Biochemist: The target is a bacterial addiction module antidote protein of the HigA family, and the binder is an 89-residue minibinder.

Target sequence: MAISLPTQHMLHPGEILSEIYMKDRGLNQSSLAEALGCQPRKINEIVNGKRGISAEFAIALAAYFNTSAQMWVRLQADYDLFLAMQKVTA

Starting binder: QSFLALILGELAIQDEDVKASGKFTPEHERIMKRFLNFVKRNLRKDLKFNEKKKDKKYVKAIKQALDDLDKANVKKLPFSDIYEKYKNQ

Predicted structure:
């Protein structure tokens, strides 16, 4: 199973948050941070792939966007696994 | 697990959420369409990159996936079937 990933290896939960859920509601990073009661820097780092989504934050996202928390947890876990596998195969 | 299989797995989770709630709301339809368009956009980027590299096997696989996704109907929630096709690729 040597499926080569395309040059787009940056599918991280931040892209799903910004491109799908934030866009659907017309949210920017500052307005989402206000709605969740967190610092805008946290949202910025998540959207840019510099910070992961914790289980606690997954629960907050799930409640706000009416999703399962499992979706956010799985997205993060799958991203972490791909990064780890890249280091092993490098 | 390919990039495509990872994304299709998330779409299959959304299908299960609709089945569990018994509700297919306008919000679910919008979100499913945004997921679909996001996947297609990324596959089209991969297609352009790999056509330059003349990777004919991978290009054929991307074209097949795009064709499958263009035929998908979010109101019938078909993504679990598409996921099963691609989950081991």
């Amino acid at each position: 199973m040597a499926i080569s990933l395309p040059t787009q290896h940056m599918l991280h939960p931040g892209e799903i948050l910004s491109e799908i859920y934030m866009k659907d509601r017309g949210l920017n990073q500052s307005s989402l941070a206000e709605a969740l009661g967190c610092q805008p820097r946290k949202i910025n780092e998540i959207v840019n792939g510099k910070r992961g989504i914790s289980a606690e934050f997954a629960i907050a996202l799930a409640a706000y966007f009416n999703t399962s928390a499992q979706m956010w947890v799985r997205l993060q876990a799958d991203y972490d696994l791909f990064l780890a596998m890249q280091k092993v195969t490098a | 697990q390919s990039f495509l299989a990872l994304i299709l797995g998330e779409l299959a989770i959304q299908d299960e959420d609709v089945k569990a709630s018994g509700k297919f709301t306008p919000e679910h339809e919008r979100i499913m369409k945004r997921f679909l368009n996001f996947v297609k956009r990324n596959l089209r980027k991969d297609l352009k990159f790999n056509e330059k590299k003349k990777d004919k096997k991978y290009v054929k696989a991307i074209k097949q996936a795009l064709d499958d996704l263009d035929k998908a109907n979010v109101k019938k929630l078909p993504f679990s079937d598409i996921y099963e096709k691609y989950k081991n690729q």

Where do they meet?

Structural biologist: The binder's first two helices lie against a mostly helical site. On the target, it includes hydrophobic L11, I20, L75 and F82, along with charged E19, D24 and R25. All structures and shifts in binding here are predictions, not measurements.

Biochemist: Let's call the best design so far the parent, and take residues as the binder's unless we say target. What do I13V and R30Q do together?

Structural biologist: Predicted affinity falls sharply. In the parent, I13 in helix 1 rests against target R74, and R30 in helix 2 forms a salt bridge with target D24. Valine is shorter and glutamine uncharged, but the mutant cannot be placed reliably, and neither change can be blamed alone.

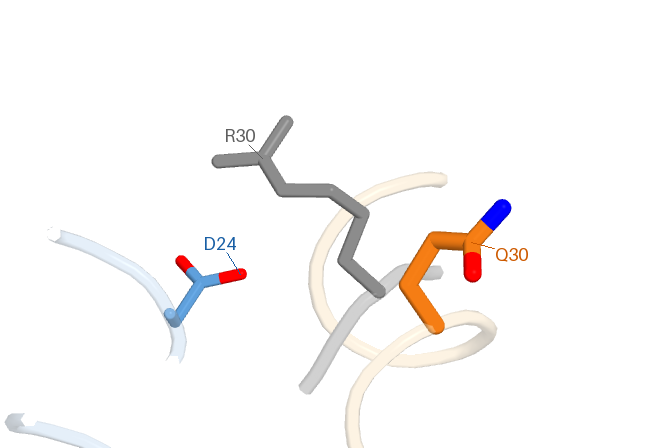
R30Q near target D24, overlaid on the parent's pose, with the old side chain gray, the new one orange and target residues blue. Each close-up shows one of several predicted models, with close polar atoms joined by dashes; some don't hold up in repeat predictions, and the text doesn't count them.

Biochemist: What about I7A, in helix 1?

Structural biologist: Predicted binding is greatly improved. I7 has no stable contact, while alanine grazes target L11. The binder shifts, bringing F3, L6 and I13 against target F82, Y79 and M71 respectively, though R41 loses its salt bridge to target E19. Less bulk may let the helix settle better. This becomes the parent.

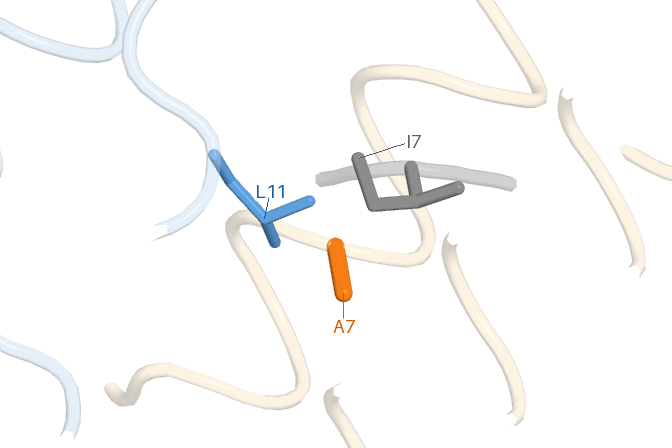
I7A beside target L11.

Biochemist: And F3L with F38Y?

Structural biologist: Predicted affinity is much lower. Position 3 gives up target L11 and F82 for target L5, while position 38, in helix 2, trades target L11 and E19 for target I16. E16 also loses a salt bridge to target R74. Either change could be responsible.

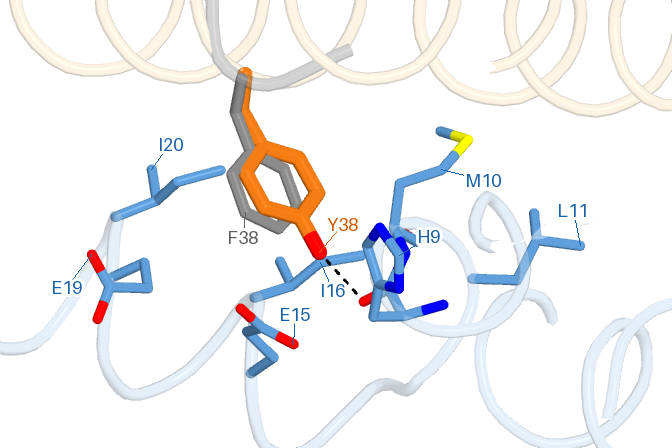
F38Y among target L11, E15, I16, E19 and I20.

Biochemist: How does L6F fare in helix 1?

Structural biologist: Predicted affinity rises. Phenylalanine keeps leucine's contacts with target D78, Y79 and F82 and also reaches target L11, so the larger ring plausibly fills this mostly hydrophobic patch better. The parent now carries I7A and L6F.

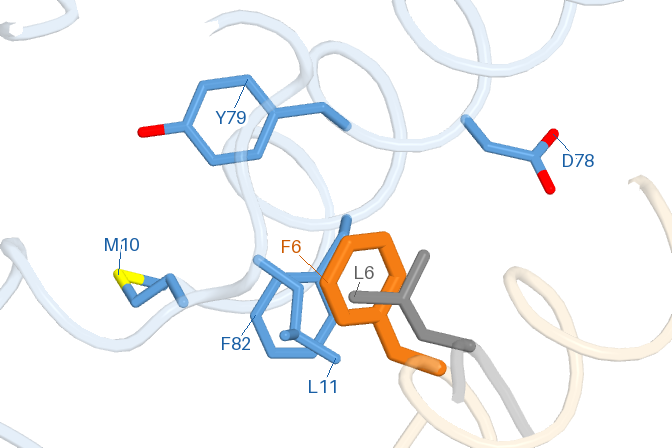
L6F with target L11, D78, Y79 and F82.

Biochemist: What happens with N50W, in helix 2?

Structural biologist: It is predicted to be very harmful. N50 has no regular partner, and tryptophan only brushes target S4. The binder moves, separating Q1, F3 and F6 from target M85, F82 and Y79, and new contacts elsewhere apparently fail to compensate.

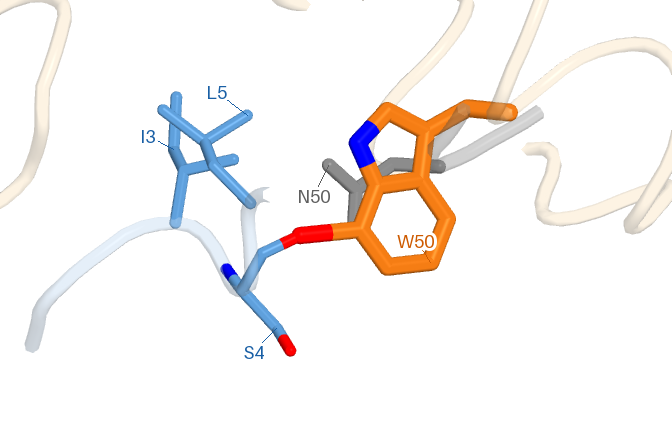
N50W near target I3, S4 and L5.

Biochemist: And D46Y, on the same helix?

Structural biologist: Predicted affinity decreases steeply. Tyrosine meets target M10, whereas aspartate has no lasting contact. However, I13 leaves target L75, and D17 loses its hydrogen bond to the backbone of target S68. Those losses may outweigh the gain.

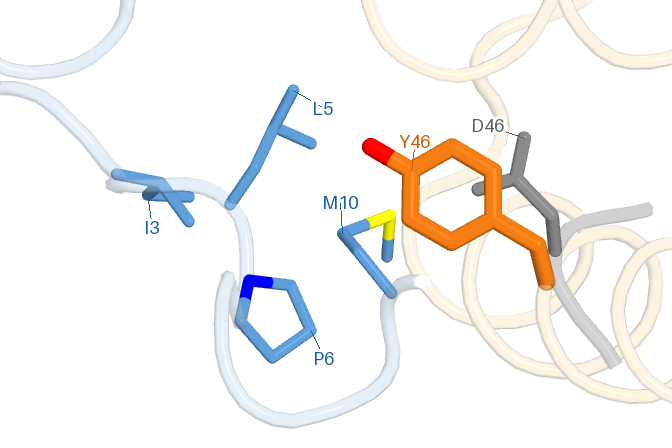
D46Y with target I3, L5, P6 and M10.

Biochemist: What does F38W do?

Structural biologist: Predicted binding is greatly reduced. F38 sits against target L11, E15, E19 and I20, and tryptophan exchanges target E19 for I16. The pose shifts and F3 loses target M10 and F82, suggesting that the bigger ring disturbs the neighbouring helix's fit.

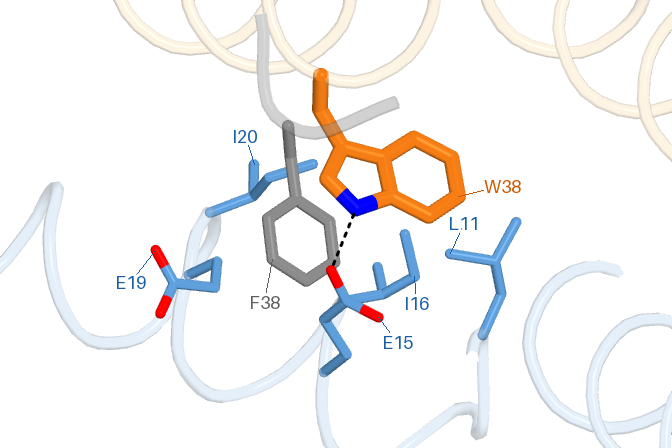
F38W amid target L11, E15, I16, E19 and I20.

Biochemist: And the smaller F38L?

Structural biologist: Predicted affinity again falls a long way. Leucine touches the same residues as tryptophan, while the binder shifts and F6 leaves target Y79 and F82. Hydrophobicity alone seems insufficient here, and shape probably matters.

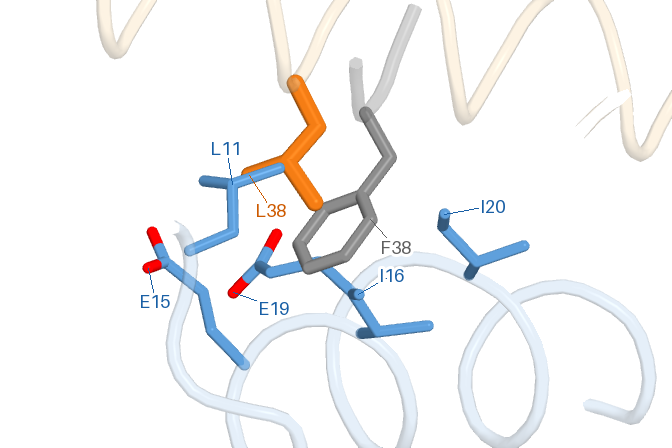
F38L with target L11, E15, I16, E19 and I20, the parent overlaid on the new pose.

Biochemist: How about R30S?

Structural biologist: Predicted affinity is far lower. Short, neutral serine loses arginine's packing and salt bridge with target D24. The pose shifts and I31 leaves target I20, so the charge pair may help hold helix 2 in place.

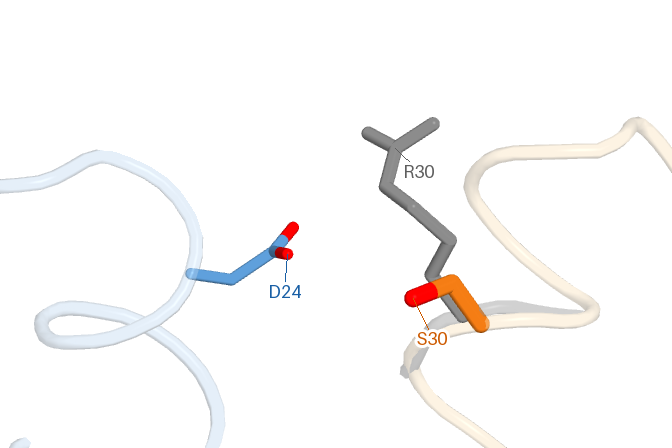
R30S beside target D24.

Biochemist: What does F3L do by itself?

Structural biologist: It is predicted to be strongly harmful. Leucine keeps target L11 and gains target L5, but loses target M10 and F82. The binder repositions, making contacts near the target's amino terminus while F6 loses target L11 and D78. The ring at position 3 may be needed to span loop and helix on the target.

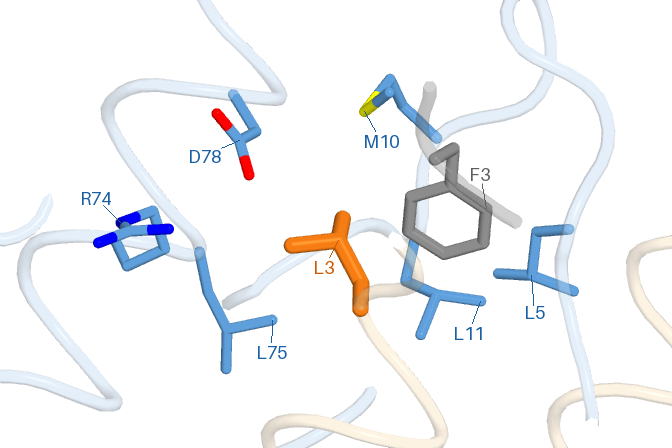
F3L with target L5, M10 and L11, the parent overlaid on the new pose.

Biochemist: Suppose D46Y is paired with F49N?

Structural biologist: Predicted binding is much reduced. Y46 again meets target M10, but asparagine loses the contact that F49, in helix 2, makes with target L5. The binder shifts, and F3 leaves target M10 and F82. Since D46Y alone fares badly, the effect of F49N is unclear.

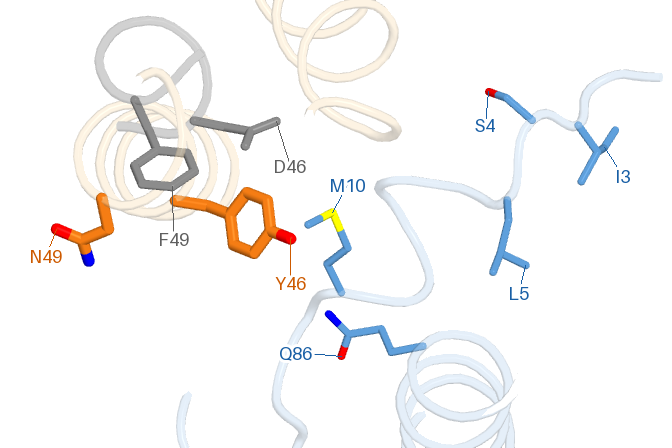
D46Y and F49N near target L5, M10 and Q86.

Biochemist: What about F3H?

Structural biologist: Predicted affinity decreases markedly. Where phenylalanine nestles against target M10, L11 and F82, histidine only skims target H9, M10 and F82. A smaller, more polar ring seems a poor match for this greasy surface.

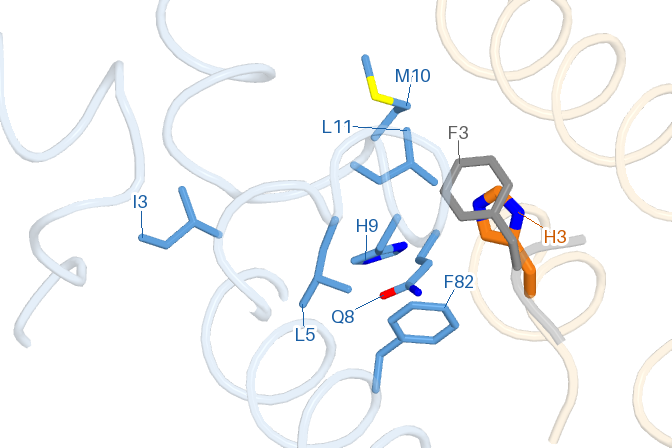
F3H among target H9, M10, L11 and F82.

Biochemist: And F38V?

Structural biologist: Predicted affinity falls heavily. Valine retains target L11, E15 and E19 but loses target I20, and the binder adopts a different pose. A short, branched side chain probably cannot cover what the flat ring does.

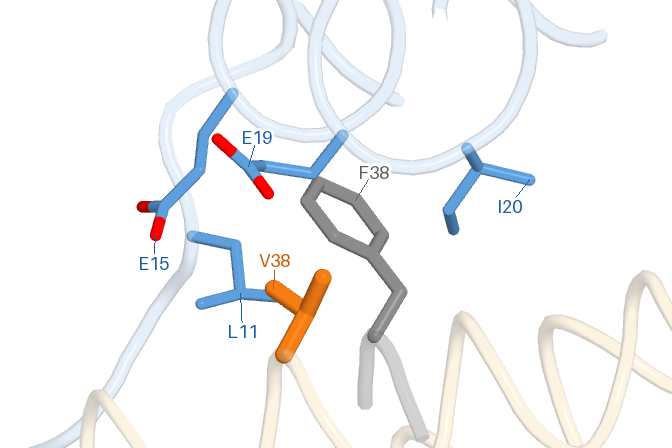
F38V with target L11, E15, E19 and I20, the parent overlaid on the new pose.

Biochemist: What does A61Q do in helix 3?

Structural biologist: The change is predicted to be highly harmful. Neither residue has a consistent target contact. The pose shifts, and Q1, F3 and F6 lose target M85, F82 and Y79, but the contacts don't explain why.

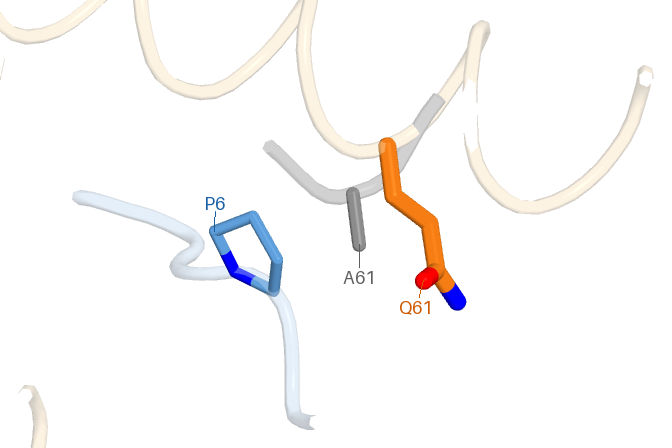
A61Q and target P6, the parent overlaid on the new pose.

Biochemist: How does R30H compare with the parent?

Structural biologist: Predicted affinity is lower. Histidine makes a hydrogen bond to target D24 in place of the salt bridge. The penalty is smaller than with serine, perhaps because some link to that aspartate survives.

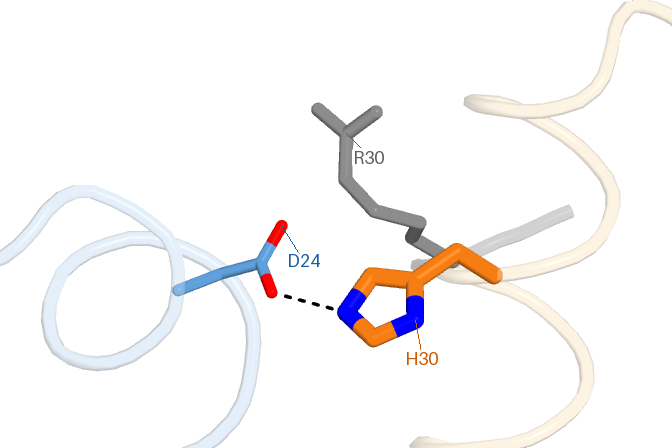
R30H beside target D24.

Biochemist: And D17S, in helix 1?

Structural biologist: Predicted binding is reduced. Serine still touches target M71 but loses aspartate's hydrogen bonds to the backbone and side chain of target S68. It probably lacks the carboxylate's reach.

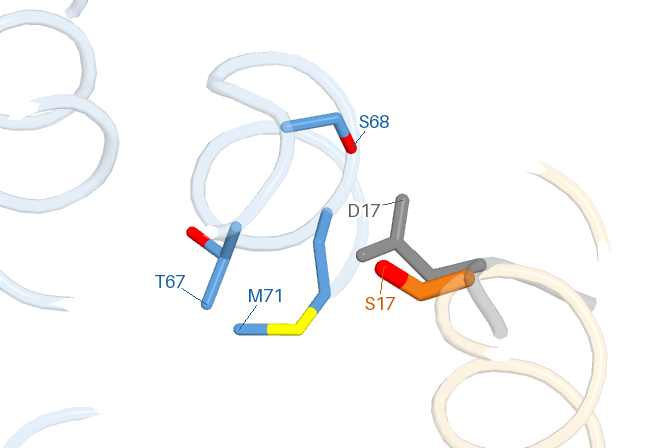
D17S with target T67, S68 and M71.

Biochemist: What about Q14A with D15A, also in helix 1?

Structural biologist: Predicted affinity increases. Q14's hydrogen bond to target Y21 gives way to light alanine contact with target Y21 and M71, and position 15 has no steady partner either way. The contacts don't explain the gain. Alanine's preference for helices might contribute, but neither change can be credited separately. Both are kept.

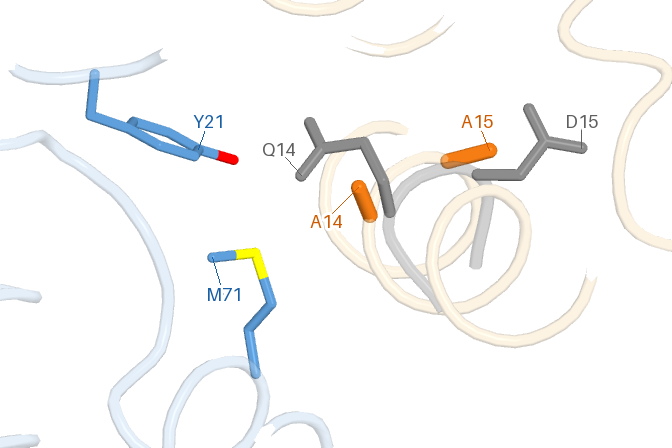
Q14A and D15A with target Y21 and M71.

Biochemist: Which design is best overall?

Structural biologist: The one carrying L6F, I7A, Q14A and D15A. Its predicted binding is greatly improved over the start, and its interface is modelled with confidence.

Its sequence: QSFLAFALGELAIAAEDVKASGKFTPEHERIMKRFLNFVKRNLRKDLKFNEKKKDKKYVKAIKQALDDLDKANVKKLPFSDIYEKYKNQ

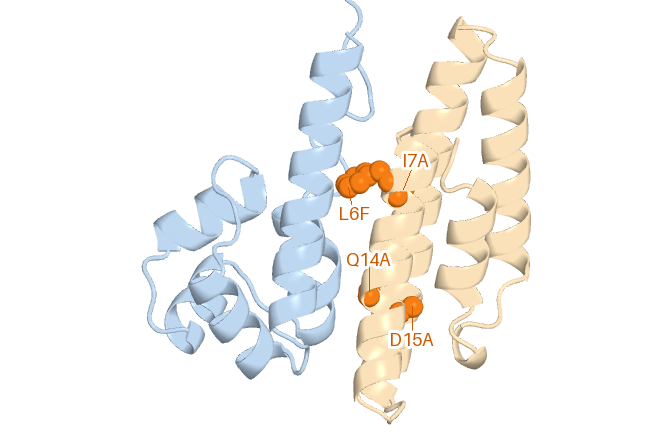
The final complex, with the target pale blue, the binder pale orange and side chains that differ from the start as orange spheres.

Biochemist: So what does this target want from a binder?

Structural biologist: The predictions favor phenylalanines at positions 3, 6 and 38, gathered around target L11. F3 and F6 also reach target F82, while F38 covers target E15, E19 and I20. Among polar contacts, they favor arginine at 30 for target D24 and aspartate at 17 for target S68. I13, I31 and F35 add packing and R34 another salt bridge, though no mutant isolates their worth.

They also favor a small alanine at 7, and alanines at 14 and 15 as a pair. They argue against leucine or histidine at 3, larger or smaller hydrophobic side chains at 38, shorter ones at 17 or 30, bulky aromatics at 46 or 50, and glutamine at 61. A new contact at the edge seems worth little if it unsettles the packing of helix 1.